# Nanobody substitutions against 3-oxoadipate enol-lactonase 2

The target is bacterial 3-oxoadipate enol-lactonase 2.

Target sequence: MFYNAKEQLLEIQGMQMNYITFGKGTKPLILIQGLSTRSIKGAAFSLAYMYRIFAKDYKIYMFDRREDISDNITVRDLAADIAMAMDTLMITNADVFGVSQGGMIAQYLAIDRPDLVNQLVLAVTLSKNNETVERTVNDWIQITEQNNMKKLITDMAEKMYSDIYVKRYKPFMSLLTVFQKPKNVPKFIVLAKACLSCKAYDELDRIQCPVFVIGGMQDKVVSGSASLEISKKLGCEIFMYDNLGHATYEEAKDFNQRVYNFLQHK

Starting nanobody, numbered sequentially: QVQLVESGGGLVQPGRSLRLSCAASGYTLSSYNMAWYRQAPGKQRELVASIYPTGNTLYADSVKGRFTISRDNGKNTVYLQMNSLKPEDTAVYYCNVGTPRYWGQGTQVTVSS

Modelled complex:
């Protein structure tokens, strides 16, 4: 099977969690996505293609959020869910790559369960609430509550992507809205609120593994300064794209290569 | 040497309360999701409630509003407060640490007049 990509369901303690595995390697790599309007279900091939650089050296696990979530769930709770998934699958000492909200989750995973995390990549993320993320995420929650899905998807695109990228795809926003609008609105709102729950900054010194911070200076979702703040607190390696923002992990052609080089000690 | 020990079960009349405890030894629970399950005779084991390290909780619909799961990480213990007990709550109750490998031996709860 190409990339050996598989979609699977994990059930433990009433948690139902979809996950995708792919890759031909033996080392575990955990990919934790940011806030999404959609489940990863049905995306195995496209996600395996996007992260294919890792497939030779790793067995990659991409976990969705659990299906049934607590109304007041935090990113620390979501990290406990990932830890429970890893324990159930007998995964320890894994490389972990977290994007946005997934980076908040990955920080708490490394803080609370250092036995599970060998190396940590923190992409376009933050360690504590700030004015930028509070404004942006609360705007998205309000737009979602008003059921204005075109406005939601448009604002997300404008905040996440470069102006050049947005300008090229702006005429297609009505069509993109159909495919990208949240299917589970209450769940999306609960998960969006969880973005504002990160308080990992004062506990970052509990992270015992090597860390790589990567982000965009033009980030309108979490701010580019959030990445600088993490790197300064940890004294760790950082790379920042001067002209890109929150979606640099999609727009920058060398993004995954830079992550790969760190994980391989190149 | 992980051990989970449930206690607090018994025979009670409908409408009464019980408090179950699950104490852990050889293992620190503070970073783990904890759950209570129950199994009635001839039925499959079912989730009753779960609790995050942070204290956030989830409940099965059949017990919501009547049962309360809580934890005391300092005592390495998880609790299940069961109020307004019904005959349908009769089961062996099990404590679970966020993996199928770590289960307690169970404590019997019988609700009968």
């Amino acid at each position: 099977m190409f990339y050996n990509a598989k979609e699977q369901l994990l059930e433990i303690q009433g948690m139902q969690m979809n996950y995708i595995t792919f890759g031909k390697g033996t080392k575990p790599l955990i990919l934790i996505q940011g806030l999404s309007t959609r489940s990863i279900k049905g995306a195995a091939f496209s996600l395996a293609y996007m992260y294919r650089i890792f497939a030779k050296d790793y067995k990659i696990y991409m976990f969705d959020r659990r299906e049934d979530i607590s109304d007041n769930i935090t990113v620390r709770d979501l990290a406990a869910d990932i830890a429970m998934a890893m324990d159930t699958l007998m995964i320890t000492n894994a490389d972990v790559f977290g994007v946005s909200q997934g980076g908040m989750i990955a920080q708490y995973l490394a803080i609370d369960r250092p036995d599970l995390v060998n190396q940590l990549v923190l992409a376009v993320t933050l360690s504590k609430n700030n004015e930028t993320v509070e404004r942006t995420v609360n705007d998205w929650i309000q737009i979602t509550e008003q059921n204005n899905m075109k406005k939601l998807i448009t604002d997300m695109a404008e905040k996440m992507y470069s102006d050049i990228y947005v300008k090229r795809y702006k005429p297609f926003m009505s069509l993109l809205t159909v495919f990208q609008k949240p299917k589970n609105v209450p769940k999306f709102i609960v998960l969006a609120k969880a973005c504002l729950s990160c308080k990992a900054y004062d506990e970052l010194d509990r992270i015992q593994c090597p860390v790589f911070v990567i982000g965009g200076m033009q980030d309108k979702v979490v701010s580019g300064s959030a990445s600088l703040e993490i790197s300064k607190k940890l004294g760790c390696e950082i790379f920042m794209y001067d002209n890109l923002g929150h979606a640099t992990y999609e727009e920058a052609k060398d993004f995954n290569q830079r992550v790969y080089n760190f994980l391989q000690h190149k | 040497q992980v051990q989970l020990v449930e206690s607090g079960g018994g025979l009670v009349q409908p409408g009464r309360s019980l408090r179950l405890s699950c104490a852990a030894s050889g293992y620190t629970l503070s970073s783990y999701n904890m759950a209570w399950y129950r199994q009635a005779p001839g039925k499959q084991r079912e989730l009753v409630a779960s609790i995050y390290p942070t204290g956030n909780t989830l409940y099965a619909d059949s017990v919501k509003g009547r049962f309360t799961i809580s934890r005391d990480n300092g005592k390495n213990t998880v609790y299940l407060q069961m109020n307004s007990l019904k005959p349908e709550d009769t089961a062996v109750y099990y404590c679970n640490v966020g993996t199928p490998r770590y289960w307690g031996q169970g404590t019997q709860v019988t609700v009968s007049s």

All structures and binding effects here come from computer prediction, not from experiment.

## CDR2 and the pocket for target Gln13

Trial 1. What does N56Y+T57Y do to the template, the best design so far? Binder Asn56 hydrogen-bonds to target Asp77 and the Asn72 backbone, while binder Thr57 grazes target Ser70.

Result: A large predicted loss, with no reliable binding pose. Tyrosine may be too bulky to reproduce asparagine's short-range bonds, though either substitution could be responsible.

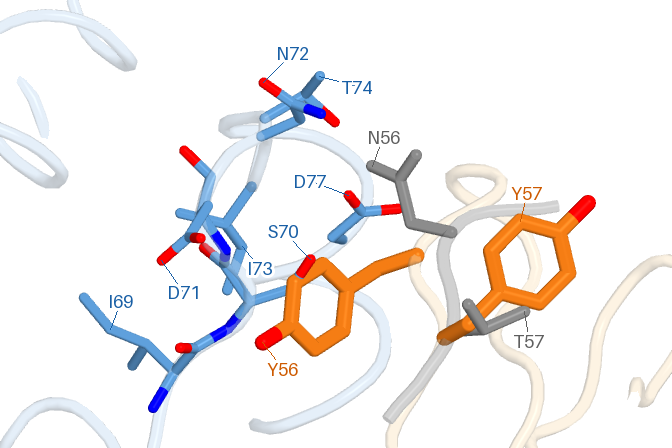
N56Y+T57Y overlaid on the template's pose near target Ser70, Asn72 and Asp77, with old side chains gray, new ones orange and target residues blue. Here and below, any dashes link polar atoms that lie close in one sampled model; the discussion ignores those that don't recur across predictions.

Trial 2. How does S50V+N56H fare? Binder Ser50 brushes target Gln13, and binder Asn56 links target Asn72 and Asp77.

Result: Predicted binding suffers a large loss, and placement becomes uncertain. Histidine can hydrogen-bond, so shape may matter as much as polarity at 56, unless the valine is to blame.

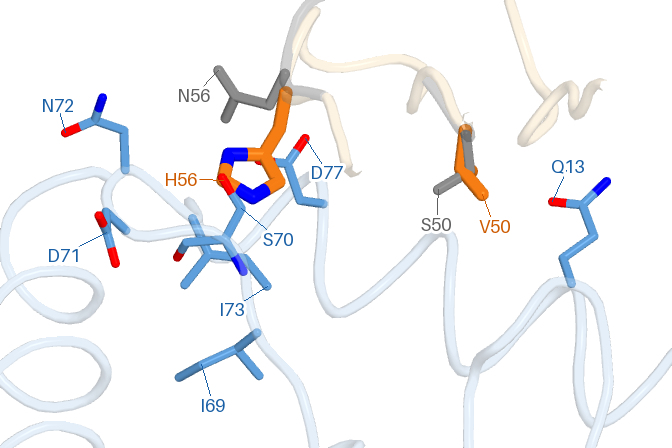
S50V+N56H overlaid on the template's pose near target Gln13, Asn72 and Asp77.

Trial 3. What follows from T54K+N96P? Binder Thr54 rests against target Arg76 and hydrogen-bonds to Asp77. In CDR3, Asn96 bonds to target Gln13 through both backbone and side chain.

Result: The predicted loss is large, and no dependable pose emerges. Proline lacks both a backbone NH and a polar side chain, while lysine removes threonine's compact hydroxyl. Either could disrupt the interface.

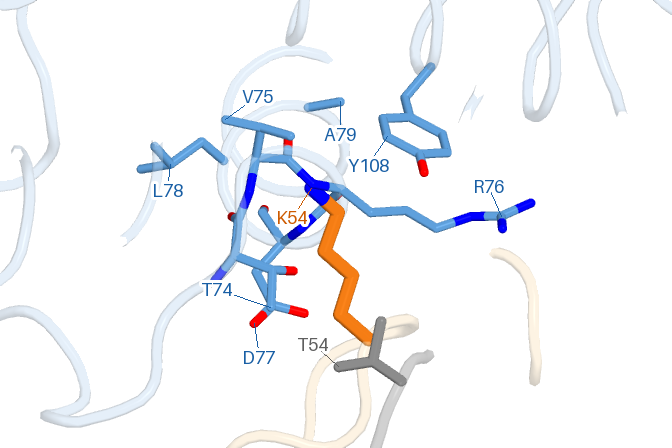
T54K overlaid on the template's pose near target Arg76 and Asp77.

Trial 4. What is the effect of A35G+T99A? Binder Ala35 lies against target Gln13, and binder Thr99 skims target Thr88.

Result: Another large predicted loss. Gly35 keeps no lasting contact, while Ala99 settles against target Asp87. The missing methyl at 35 plausibly loosens the fit around target Gln13, but that substitution is not tested alone.

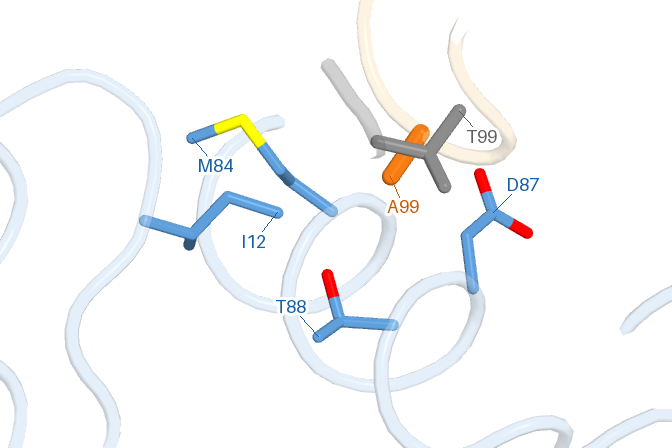
T99A near target Met84, Asp87 and Thr88.

Trial 5. Where does T57E+L58I lead? Binder Leu58 leans on target Ser70, which binder Thr57 only grazes.

Result: Predicted binding is essentially unchanged, and the template stays. Glu57 has no persistent contact, and Ile58 just reaches target Arg66. Leucine's contact with the serine apparently contributes little.

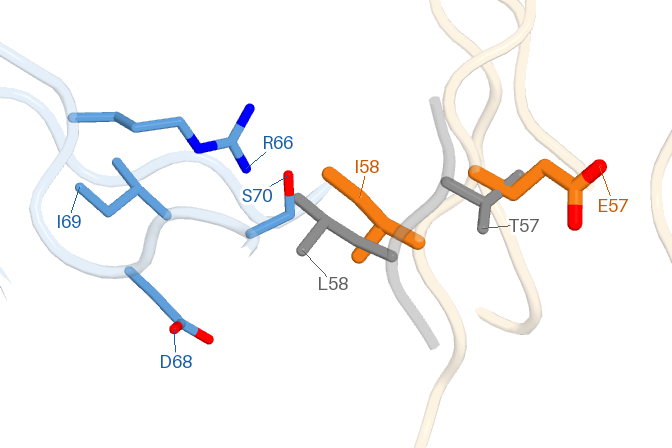
T57E+L58I beside target Arg66, Asp68, Ile69 and Ser70.

## Along the target helix from Asp77 to Thr88

Trial 6. What happens with N56R+G98N? Binder Asn56 bonds to target Asn72 and Asp77, while binder Gly98 sits lightly against target Ile12, Gln13 and Met84.

Result: The model predicts a large loss and cannot place the nanobody reliably. Arginine could in principle pair with target Asp77, but like tyrosine and histidine it may be too big. The new side chain at 98 could also crowd the target.

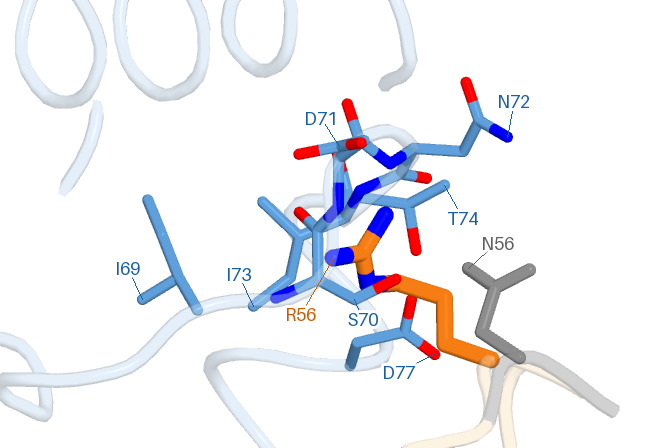
N56R overlaid on the template's pose near target Ser70, Asn72 and Asp77.

Trial 7. How does N33I+T54E compare? Binder Asn33 hydrogen-bonds to target Asp81, contacts Met84 and bonds through its backbone to Gln13. Binder Thr54 bonds to target Asp77.

Result: A large predicted loss leaves the pose unresolved. Neither new side chain ordinarily donates a hydrogen bond, so both target aspartates probably lose a partner.

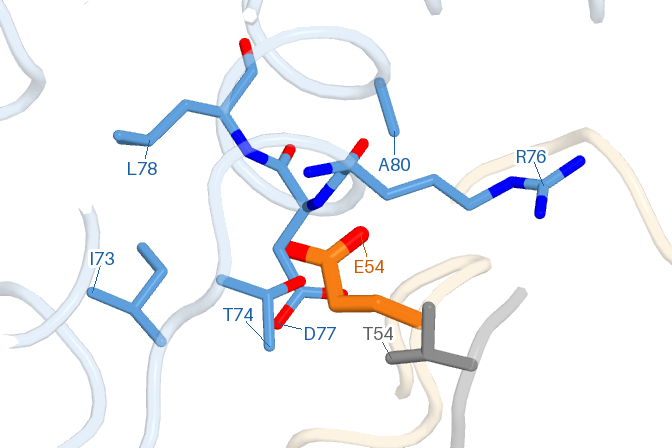
T54E overlaid on the template's pose near target Arg76, Asp77 and Ala80.

Trial 8. What comes of T54D+G98D? Binder Thr54 engages target Arg76 and Asp77, and binder Gly98 borders target Ile12, Gln13 and Met84.

Result: Again the predicted loss is large, with no settled pose. Position 54 has now accompanied losses with either charge, which suggests a need for the neutral hydroxyl. Asp98 may also fit poorly against largely nonpolar neighbors.

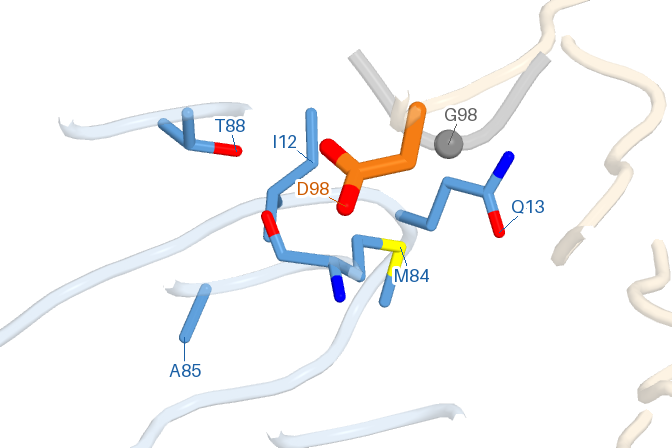
G98D overlaid on the template's pose near target Ile12, Gln13 and Met84.

Trial 9. What does P100F do alone? Binder Pro100, in CDR3, has no consistent target contact.

Result: This single substitution brings a large predicted loss and an uncertain pose. The contacts do not explain it. Proline's rigid ring may shape the loop, or phenylalanine may lack room.

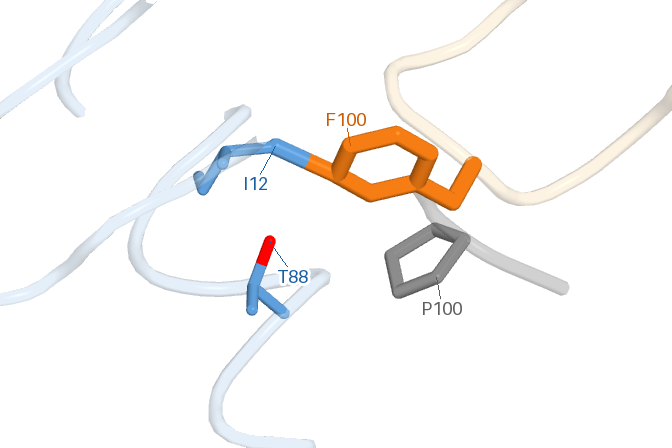
P100F near target Ile12 and Thr88.

Trial 10. How does the template respond to S31K+G98L? Binder Ser31 hydrogen-bonds to the backbone of target Asp112, and binder Gly98 brushes target Ile12, Gln13 and Met84.

Result: It takes a large predicted loss, and no trustworthy pose remains. Polar, acidic and hydrophobic replacements at 98 have all accompanied losses, hinting that only glycine fits. Losing the serine's bond could also contribute.

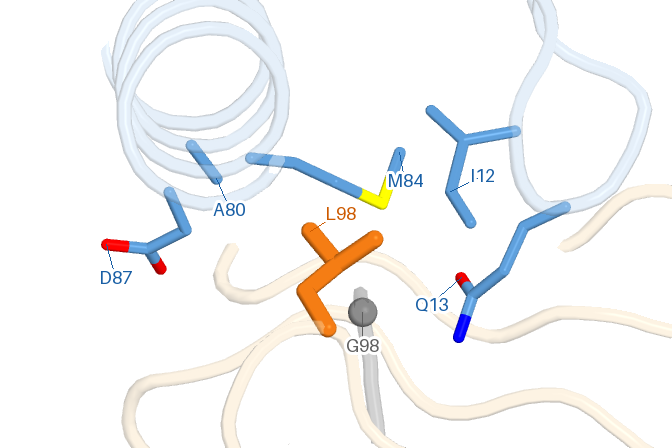
G98L overlaid on the template's pose near target Ile12, Gln13 and Met84.

Trial 11. What about N33R+N96V? Both binder asparagines hydrogen-bond to target Gln13, and Asn33 also meets target Asp81 and Met84.

Result: The pose becomes unreliable, with a large predicted loss. Valine, like proline, offers no side-chain hydrogen bond at 96. Arginine, like isoleucine, probably cannot mimic the small amide at 33.

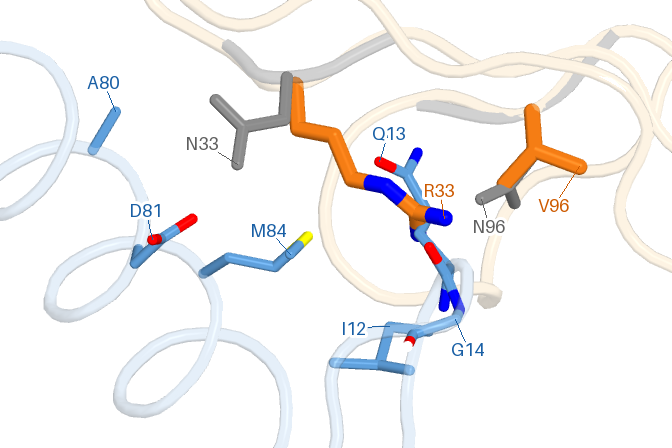
N33R+N96V overlaid on the template's pose near target Gln13, Asp81 and Met84.

Trial 12. Does V97D matter? Binder Val97 makes only glancing contact with target Gln13.

Result: There is no appreciable predicted change, so the template is retained. Asp97 touches the same residue just as lightly, suggesting that this side chain contributes little to the interface.

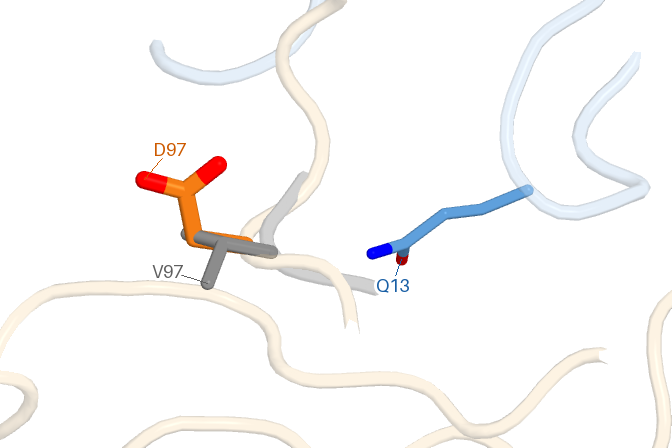
V97D beside target Gln13.

## The target loop around Arg66 and the interface rim

Trial 13. What does L58Y+T99S bring? Binder Leu58 rests on target Ser70, and binder Thr99 lightly touches target Thr88.

Result: A predicted gain, and this design becomes the template. Tyr58 spreads across target Arg66, Asp68, Ile69 and Ser70, hydrogen-bonding to the backbones of Asp68 and Ser70. Ser99 merely brushes target Ile12 and Asp87. A broad ring with a hydroxyl can cover and bond to this loop as leucine and isoleucine cannot, making it the likelier contributor, though the pair is not separated.

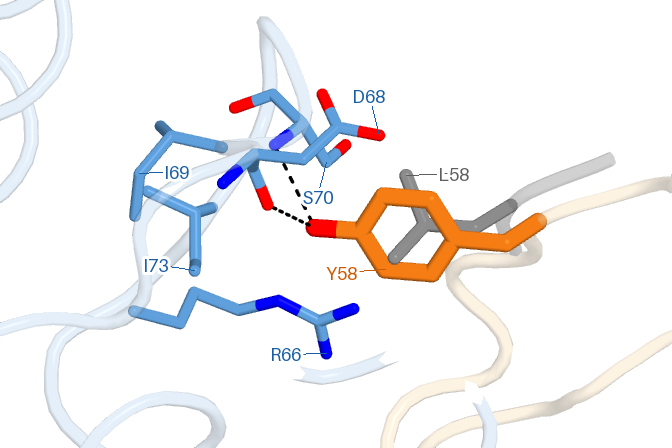
L58Y beside target Arg66, Asp68, Ile69 and Ser70.

Trial 14. How does Y32F+T54R perform? In the new template, binder Tyr32 lies against target Arg113 and hydrogen-bonds to it, while binder Thr54 still bonds to target Asp77.

Result: The outcome is a large predicted loss with no well-defined pose. Both substitutions remove a hydroxyl from a bonding residue. Arginine fits the pattern of charged replacements at 54, but the cost of Phe32 is unknown.

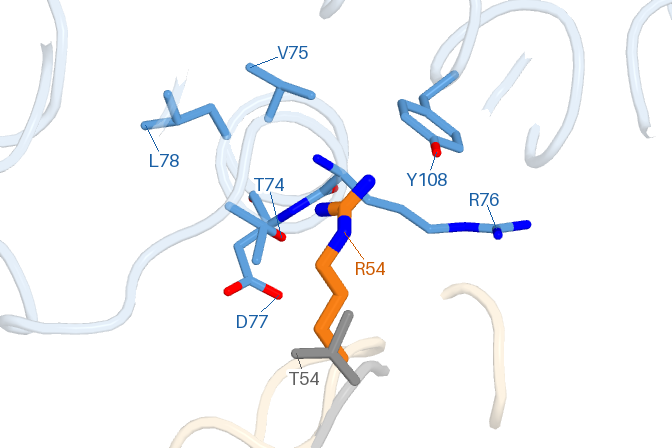
T54R overlaid on the template's pose near target Arg76 and Asp77.

Trial 15. What changes with L29F+R101K? Neither binder Leu29 nor binder Arg101 holds a lasting contact with the target.

Result: The pair yields a predicted gain and joins the template. Neither new residue contacts the target consistently. Binder Asn33 even loses its bonds to target Gln13 and Asp81, and binder Pro53 leaves target Ala80. The contacts do not account for the gain, which may reflect altered loop shape.

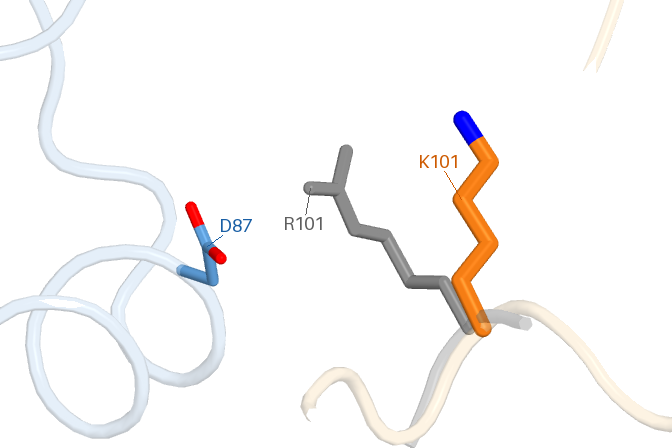
R101K near target Asp87.

Trial 16. What is the effect of Y52H? Binder Tyr52 hydrogen-bonds to target Arg66 and Asp81 and presses against Asp77, Ala80 and Asp81.

Result: A predicted gain makes this the template. His52 keeps those hydrogen bonds and nestles among target Arg66, Ile73, Asp77 and Asp81. Binder Asn33 regains its bond to target Asp81, and both it and binder Pro53 contact target Ala80. The smaller ring, able to donate and accept hydrogen bonds, probably lets its neighbors sit closer to the helix.

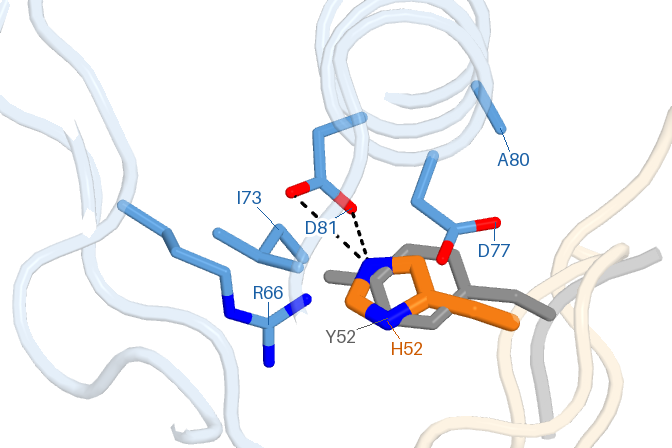
Y52H among target Arg66, Ile73, Asp77, Ala80 and Asp81.

## What the target wants

The best design carries L29F+Y52H+L58Y+T99S+R101K, with a confidently modelled interface and a large predicted gain over the start.

Final sequence: QVQLVESGGGLVQPGRSLRLSCAASGYTFSSYNMAWYRQAPGKQRELVASIHPTGNTYYADSVKGRFTISRDNGKNTVYLQMNSLKPEDTAVYYCNVGSPKYWGQGTQVTVSS

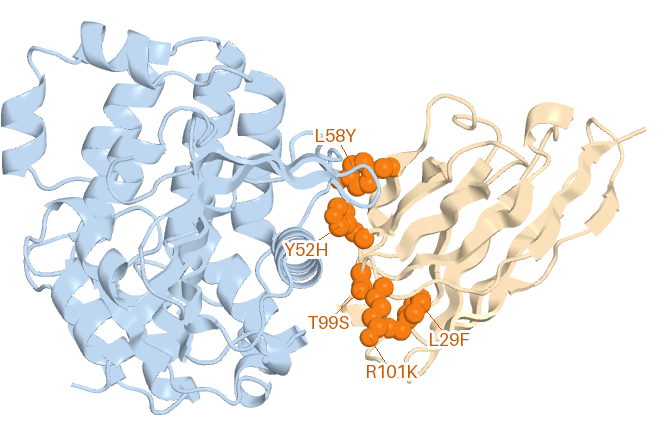
The final complex, with the target pale blue, the binder pale orange and substituted side chains as orange spheres.

The predictions favor compact hydrogen-bonding side chains facing the target's acidic helix: binder Asn33 and His52 at Asp81, and Thr54 and Asn56 at Asp77. They favor a broad, polar aromatic, binder Tyr58, on the target loop from Arg66 to Ser70.

Target Gln13 is held by binder Ala35, Tyr37, Leu47 and Asn96, which combine nonpolar contact with hydrogen bonds. At the rim, the hydroxyl-bearing binder Ser31 and Tyr32 engage target Asp112 and Arg113. Binder Phe29 and Lys101 are favored together for unclear reasons, while positions 57 and 97 appear to tolerate acidic residues.

The predictions argue against charge at binder position 54, bulk at 56, any side chain at 98, shrinking Ala35 and replacing Asn33 or Asn96. These warnings rest on paired substitutions and remain inferences. Only P100F shows a predicted loss on its own, so binder Pro100, which ends up against target Thr88, is worth keeping.